# Minibinder design against a bacterial pleckstrin homology domain

A phenylalanine set in a loop is the landmark of this site, which also spans strand and helix surfaces of a bacterial pleckstrin homology domain-containing protein.

Target sequence: MGLFDGLMGNASEVKVEDVKKEFGNLLIQNEKIEKAYKLIRDLFIFSNKRLILIDKQGMTGKKIEYHSIPYKNITHFSIETAGTFDLDAELKIWVSGMSEPIGKTFNKQLNIYDVHAVLANYVLTEK

Starting minibinder, 64 residues: DPRIIIHFEVRKGELIASFPEEAADIVIPLMARLPNFSLEAVKKIAKNVRLIYKKTKKKPKKNQ

Folding the sequences together gives this model.
Amino acid sequence: MGLFDGLMGNASEVKVEDVKKEFGNLLIQNEKIEKAYKLIRDLFIFSNKRLILIDKQGMTGKKIEYHSIPYKNITHFSIETAGTFDLDAELKIWVSGMSEPIGKTFNKQLNIYDVHAVLANYVLTEK
Amino acid sequence: DPRIIIHFEVRKGELIASFPEEAADIVIPLMARLPNFSLEAVKKIAKNVRLIYKKTKKKPKKNQ
Repeated sequence: MGLFDGLMGNASEVKVEDVKKEFGNLLIQNEKIEKAYKLIRDLFIFSNKRLILIDKQGMTGKKIEYHSIPYKNITHFSIETAGTFDLDAELKIWVSGMSEPIGKTFNKQLNIYDVHAVLANYVLTEK
Repeated sequence: DPRIIIHFEVRKGELIASFPEEAADIVIPLMARLPNFSLEAVKKIAKNVRLIYKKTKKKPKKNQ
């Protein structure tokens, strides 16, 4: 019996209110969540100020890692797809000061369109 | 199955999308969702296309 909710592969969009209920204490003044995506053990949060990555580690009951990335530190990103546009898309994000890009796989082209729009809008917001 | 990679670079208020021509069906809708999108420059060198989006710095004041 397999899982029915797509646990095996791809990000799905989560309700902003659910993320705010659980993680709203991380937000600073005048910060609001625009979009959030859940992967198998990661939560990918776009706020109006930063990208917040919440990474749950392992089966050993390890701690949760919070990774805060100001949009101004994102230098480039790429979208990779495997031939047809209705399959998975891989997003890679390069951040100043990090040796490896952040890579996430998204299902359905609609999700990647939304992620691109949010990312591009905030990366281009300088002031 | 060849993989299609679309690169986005950020330079001084510009978003530059570089992609093979066959990716246009993905890239143009992505860029068109940005506010005030317009094609500023399209270069077709070999098999690659570049689209440049430049965010408007300030809303135009009407004839005042």

Every structure and every effect on binding here is a computed estimate, presumably sensible but never measured. Each trial is compared with the working design, the best so far.

## Trial 1: F8L

Binder Phe8, in the first strand, becomes leucine. The starting design cannot be placed reliably on the target, so its contacts are unknown. Predicted affinity decreases. The variant is also unplaced, leaving no contacts to explain the result.

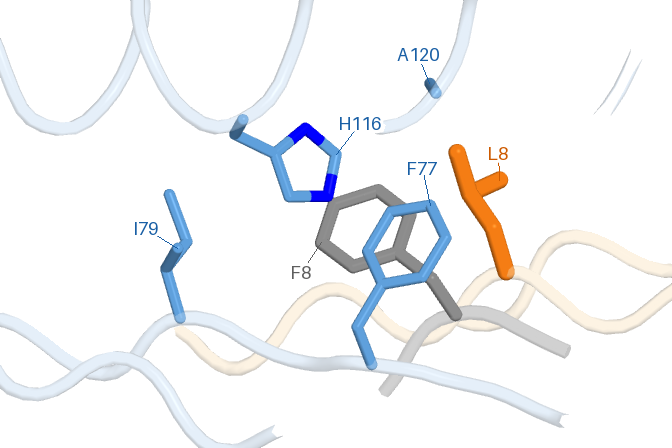
F8L, with the old side chain gray, the new one orange, and target Phe77, Ile79, His116 and Ala120 blue. These views use one predicted model apiece and draw its polar contacts as dashes; the description keeps to bonds found in a majority of the models.

## Trial 2: V10L/D25Q/L34K

The binder's strand residue Val10 grows to leucine, helical Asp25 becomes neutral glutamine, and loop residue Leu34 becomes lysine. None has known contacts. The set is expected to reduce affinity. There is still no dependable pose from which to infer why.

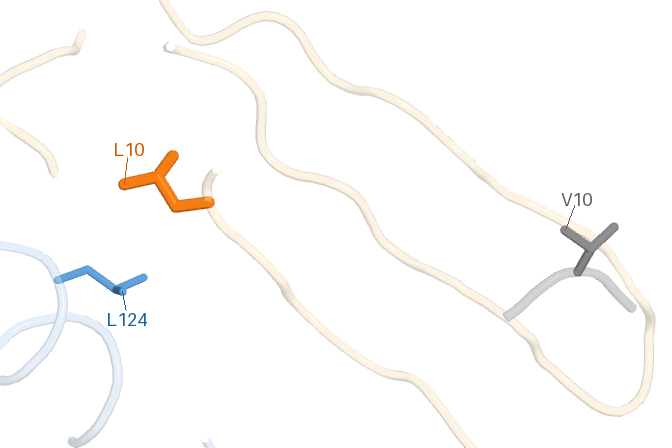
V10L near target Leu124, with the two binders superimposed.

## Trial 3: F37I

Isoleucine replaces Phe37, whose contacts are likewise unknown, in the binder's third strand. Predicted affinity increases greatly, and F37I is carried forward.

The binder now takes a defined position, pairing its first strand with a target strand. Ile37 itself only grazes target Leu124, too little to explain the gain. Beta-branched residues suit strands, so it may help indirectly through the binder's fold.

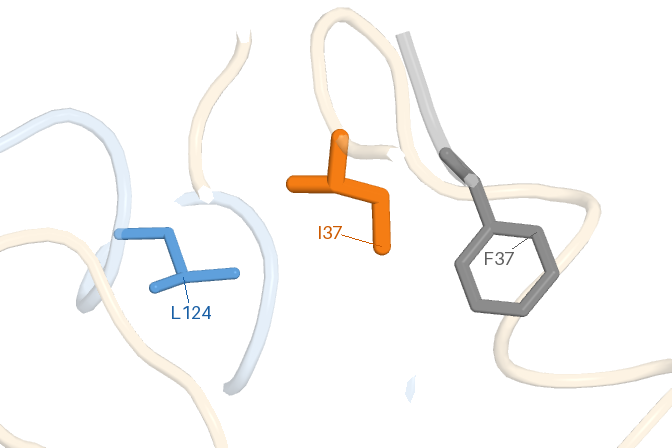
F37I near target Leu124, with the two binders superimposed.

## Trial 4: I6L/V10A/L34F

Binder Ile6, whose backbone hydrogen-bonds to target Ile79, becomes leucine. Val10, which pairs with target Thr75 and rests against it and Val123, shrinks to alanine. Leu34, lying on target Ala117 and Ala120, becomes phenylalanine.

Predicted affinity decreases sharply, and the pose becomes uncertain. Losing beta-branching may weaken the strand, or the ring may crowd the target helix, but the changes cannot be separated.

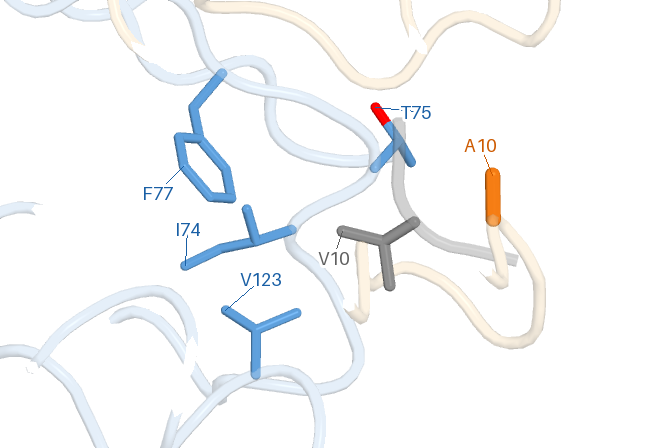
V10A in an overlay with target Ile74, Thr75, Phe77 and Val123.

## Trial 5: P2R/I6L/L34F

The same changes at binder Ile6 and Leu34 now come with arginine in place of Pro2, a loop residue that brushes target Ala82. This is expected to reduce affinity greatly. The binder again has no reliable placement, so the pose can be lost even with Val10 intact.

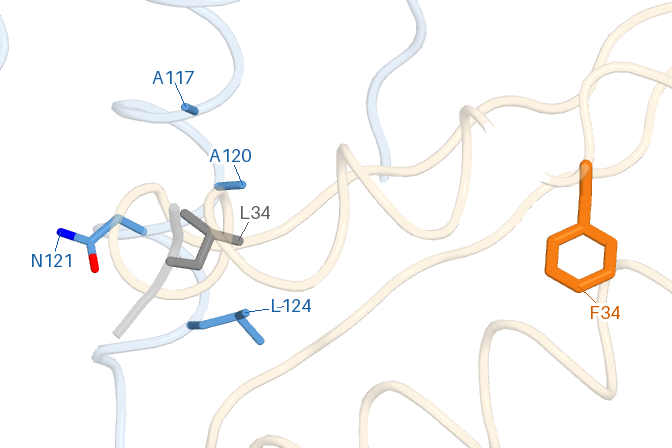
L34F in an overlay with target Ala117, Ala120, Asn121 and Leu124.

## Trial 6: R3K/I6N/L34Y

Binder loop residue Arg3, which touches target Thr81 and forms a salt bridge with Glu80, becomes lysine. Strand-pairing Ile6 becomes asparagine, and Leu34, against the target helix, becomes tyrosine.

A large decrease in predicted affinity follows, with no settled pose. Trials 4 to 6 all replace Ile6 and put a ring at position 34, so either or both may be responsible.

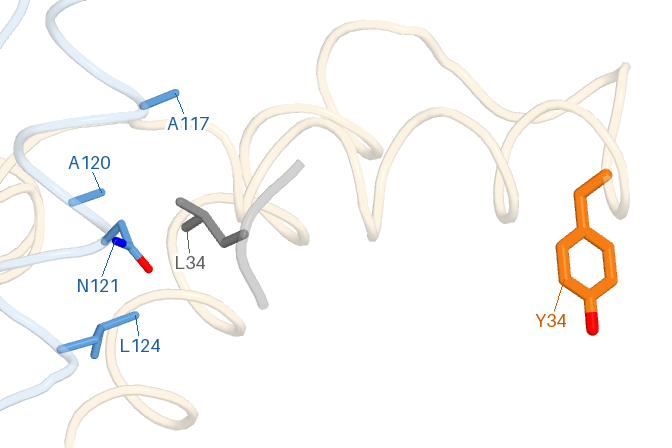
L34Y in an overlay with target Ala117, Ala120, Asn121 and Leu124.

## Trial 7: S38R

Ser38, in the binder's third strand and without lasting target contact, becomes arginine. Predicted affinity increases, and S38R joins the working design.

Arg38 finds no steady partner either. Elsewhere, binder Val10 trades packing against target Thr75 for Leu124, while binder Arg3 and Leu15 leave target Thr81 and Phe77, respectively. These shifts do not clearly explain the gain.

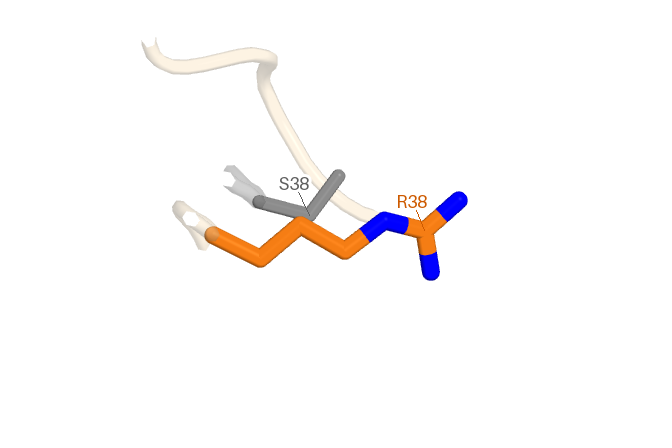
S38R, with no target residue near enough to draw.

## Trial 8: E9D

Glu9, in the binder's first strand, lightly touches target Thr75 and His76. Aspartate keeps its charge on a shorter side chain. The change is expected to reduce affinity substantially.

Asp9 settles against His76 and the binder shifts. Its Ile6 and His7 gain packing, but Phe8 leaves target Ile79 and His116, and Val10 leaves target Leu124. Aspartate's short reach and weaker preference for strands may disturb the pairing.

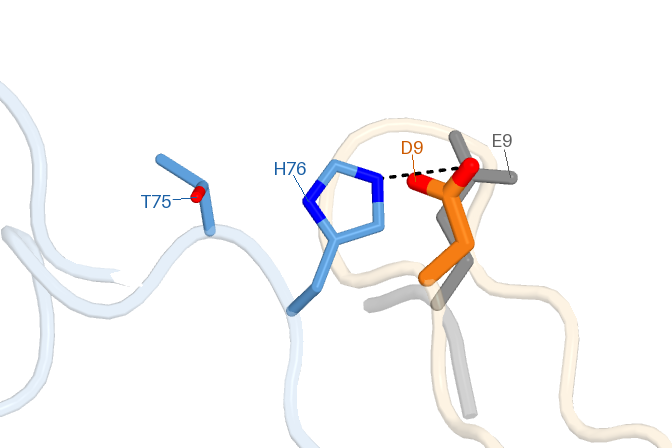
E9D beside target Thr75 and His76.

## Trial 9: F8L

Leucine again replaces binder Phe8, which now pairs with the backbone of target Phe77 and nestles among Phe77, Ile79 and His116. Predicted affinity decreases steeply.

Leu8 keeps only the His116 contact, although binder Val10 picks up Phe77. The smaller side chain probably cannot span the target's strand and helix as the ring does.

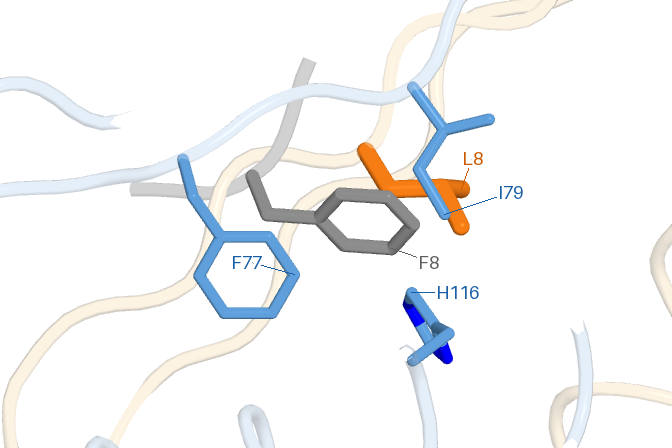
F8L with target Phe77, Ile79 and His116.

## Trial 10: D1G/P29K/R33G

The binder's terminal Asp1 becomes glycine and its helical Pro29 becomes lysine; neither old residue has a steady target contact. Arg33, in the same helix, lies against target Tyr113 and forms a salt bridge with Asp114, and it becomes glycine. Together they are expected to enhance affinity greatly, and all three are kept.

Lys29 now lies against Tyr113, while Gly33 just brushes target Ala117 and the salt bridge is gone. Binder Leu30 gains packing with target Ile79 and a backbone hydrogen bond to His116. Binder Leu34 reaches target Asn121, and Leu15 leaves target Leu124. The helix seems to seat better, though this trial alone cannot say which change is responsible.

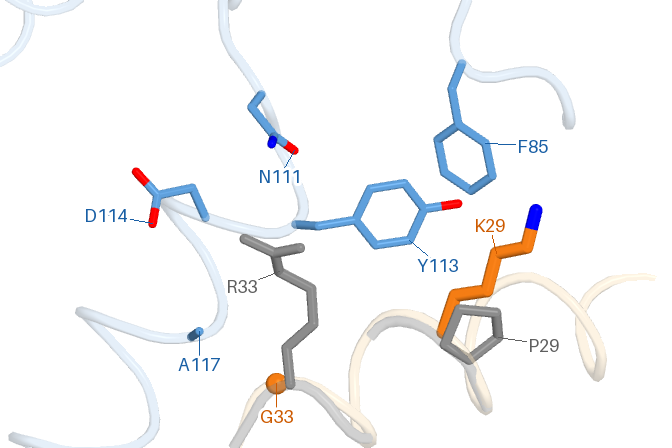
R33G and P29K with target Phe85, Asn111, Tyr113, Asp114 and Ala117.

## Trial 11: K29P

Binder Lys29, resting on target Tyr113, reverts to proline. Predicted affinity decreases markedly.

Pro29 has no lasting contact, binder Ile26 loses target Phe85, and Leu30 gives up its new interactions with target Ile79 and His116. This isolates position 29 as important. Proline lacks a backbone amide hydrogen and may distort the helix, so lysine could help through helix geometry as well as direct packing.

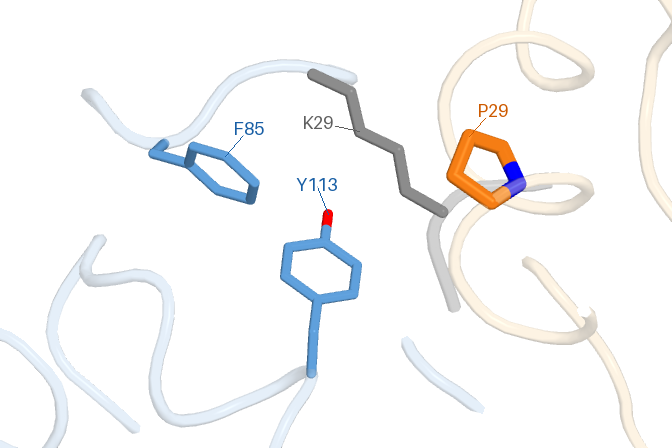
K29P with target Phe85 and Tyr113.

## Trial 12: I45E

Glutamate replaces Ile45, a residue of the binder's third strand with no regular target partner. Predicted affinity is essentially unchanged, and the working design keeps isoleucine. Glu45 also stays off the interface, which probably explains the tolerance.

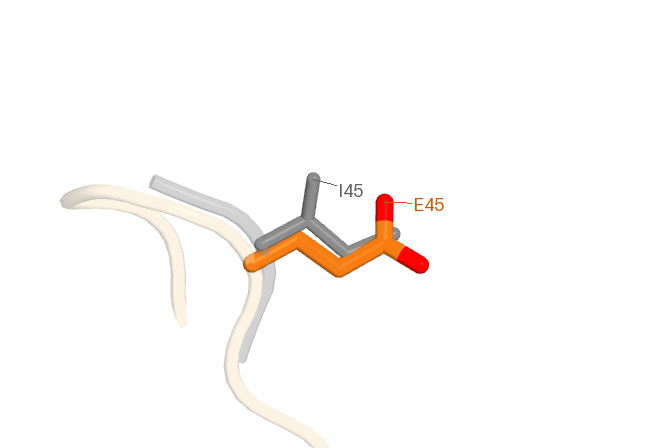
I45E, with no target residue near enough to draw.

## Trial 13: F8L

Binder Phe8, still against target Phe77, Ile79 and His116, becomes leucine in the current working design. This is expected to reduce affinity.

Leu8 keeps its backbone bond and packing with Phe77 but reaches neither of the others. New contacts by binder Ile4, Glu9 and Leu34 apparently do not compensate. Leucine again seems to cover only part of the ring's patch.

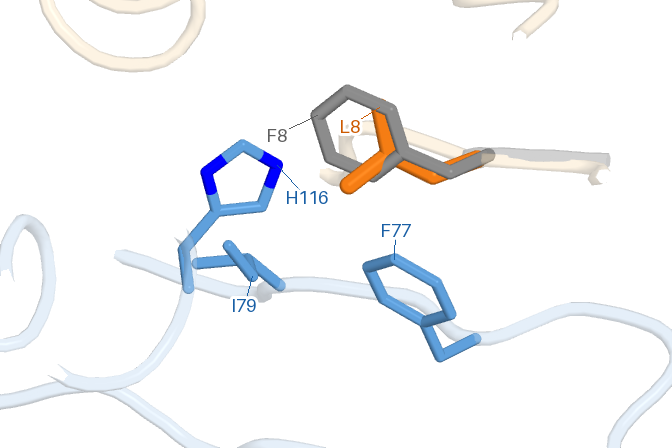
F8L among target Phe77, Ile79 and His116.

## Trial 14: A23L/T56V/N63P

The binder's helical Ala23 becomes leucine, while loop residues Thr56 and Asn63 become valine and proline. None of the originals touches the target consistently. Predicted affinity decreases greatly, and the binder can no longer be placed with confidence. Direct contacts offer no explanation, though a disturbed fold is possible.

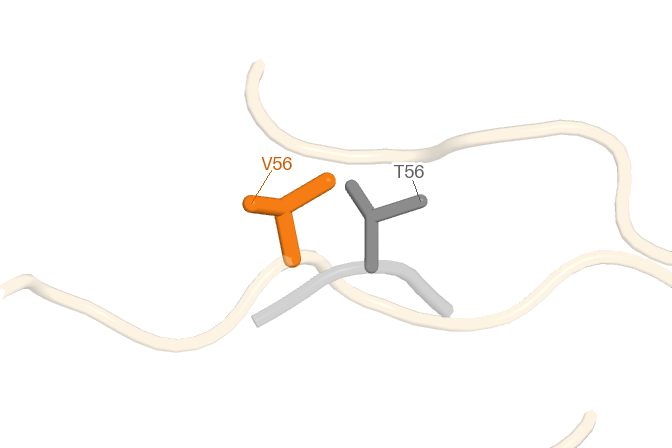
T56V, with no target residue near enough to draw.

## Trial 15: F8L/E9D/I45E

Three earlier binder changes are combined: at Phe8, which spans the target's strand and helix, at Glu9, which skims target Thr75 and His76, and at Ile45, off the interface. The result is a large decrease in predicted affinity.

The pose shifts, with Leu8 against target Phe77, Ala120, Val123 and Leu124, and Asp9 against His76. Binder Val10 loses target Leu124 and Lys127, and Lys29 loses target Tyr113. Glu45 has no steady contact and is neutral alone, so the other two changes are the likelier causes.

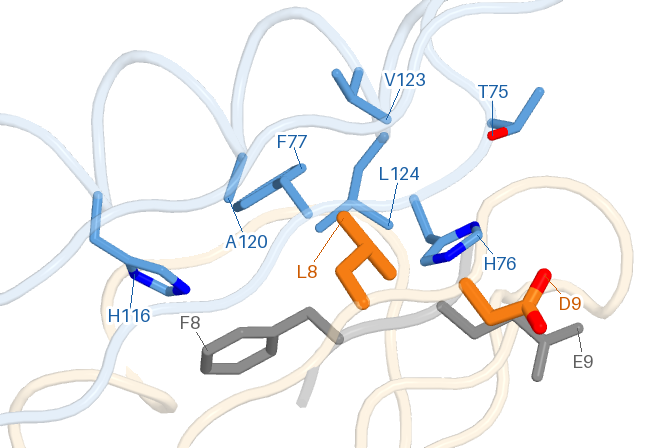
F8L and E9D with target Thr75, His76, Phe77, His116, Ala120, Val123 and Leu124.

## Trial 16: E9D

Binder Glu9, still in slight contact with target Thr75 and His76, is shortened to aspartate on its own. Predicted affinity decreases sharply.

As in trial 8, Asp9 presses against His76, the binder moves, and its Phe8 and Val10 lose packing. New backbone hydrogen bonds near the binder's N-terminus seem unable to make up for the displacement.

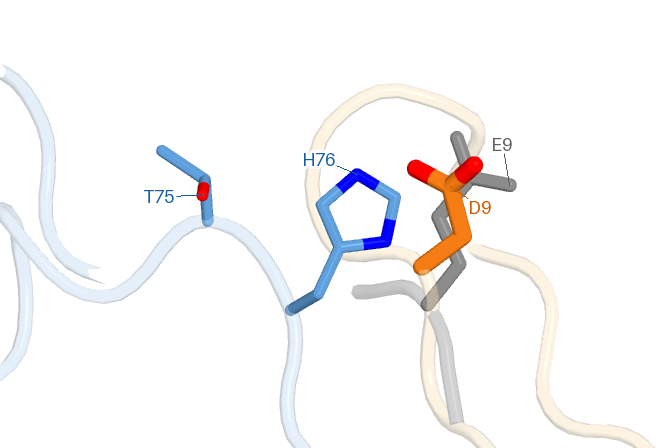
E9D with target Thr75 and His76.

## Trial 17: F8L/E21K/E40N

Leucine replaces binder Phe8 at target Phe77, Ile79 and His116. Two binder glutamates without steady contacts also change, helical Glu21 to lysine and strand residue Glu40 to asparagine. The set is expected to reduce affinity severely, and no reliable pose remains. F8L is unfavorable alone, but the larger loss suggests that the other changes contribute.

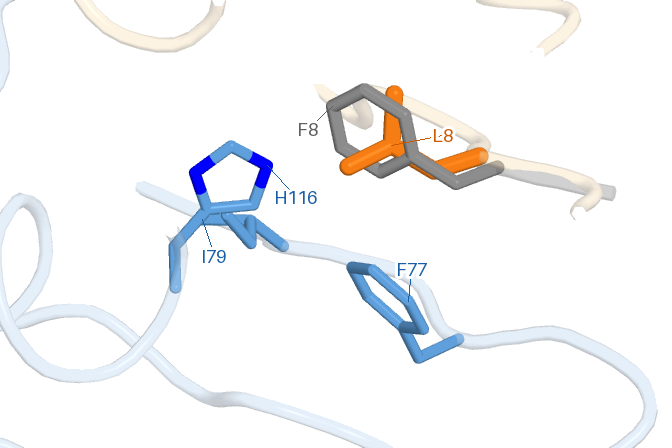
F8L alongside target Phe77, Ile79 and His116.

## Trial 18: L34A

Binder loop residue Leu34, now against target Ala120 and Asn121, is trimmed to alanine. Predicted affinity holds about level, and leucine stays.

Ala34 meets target Ala117. Binder Val10 moves from target Leu124 and Lys127 to Thr75 and Phe77, Gly13 gains a backbone bond with target Lys127, and Phe8 loses target Ile79. Gains may offset losses here, which cautions against treating any one of these packing contacts as essential.

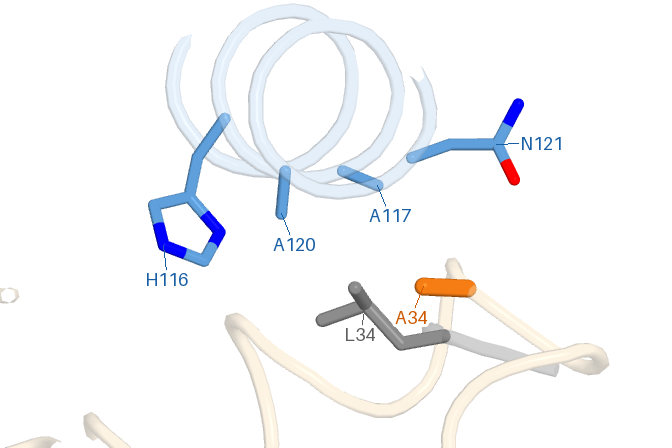
L34A with target His116, Ala117, Ala120 and Asn121.

## The final design: D1G/P29K/R33G/F37I/S38R

The best design is the one from trial 10, with a confidently modelled interface and a predicted affinity far above that of the start.

Final sequence: GPRIIIHFEVRKGELIASFPEEAADIVIKLMAGLPNIRLEAVKKIAKNVRLIYKKTKKKPKKNQ

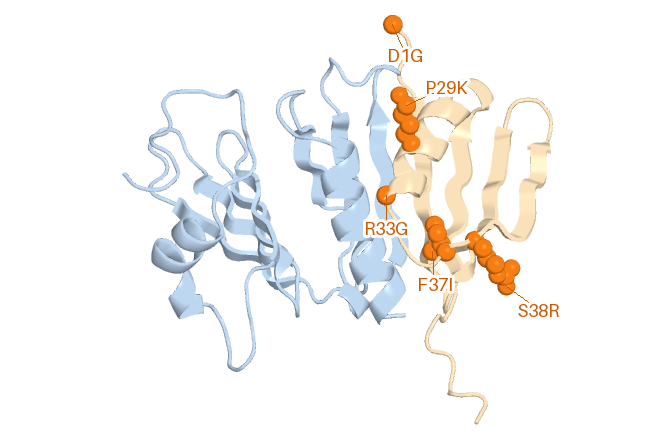
The final complex, with the target pale blue, the binder pale orange, and side chains that differ from the start as orange spheres.

## What this target wants from a binder

The predictions favor a binder strand that extends the target's sheet, with the backbones of Ile4, Ile6, Phe8 and Val10 paired to target Thr81, Ile79, Phe77 and Thr75, respectively. Position 8 prefers phenylalanine's ring to leucine, probably because it reaches both target strand and helix. Position 9 prefers glutamate to aspartate despite making little contact. At the ends of the strand, binder Arg3 forms a salt bridge with target Glu80, and Val10 meets target Val123, Leu124 and Lys127, though neither position is tested alone.

They also favor a binder helix alongside, with hydrophobic Ile26 on the target's loop phenylalanine, Phe85, and Leu30 on target Ile79, Tyr113 and His116. Position 29 is suited by a long, helix-compatible lysine against Tyr113, while position 34 accepts leucine or alanine. Binder Ile37 and Arg38 are worth keeping, although their benefit appears indirect.

The predictions argue against leucine at position 8, aspartate at 9 and proline at 29. They also disfavor replacing Ile6 while making position 34 aromatic, and the A23L/T56V/N63P set, but only as combinations whose individual effects remain unknown.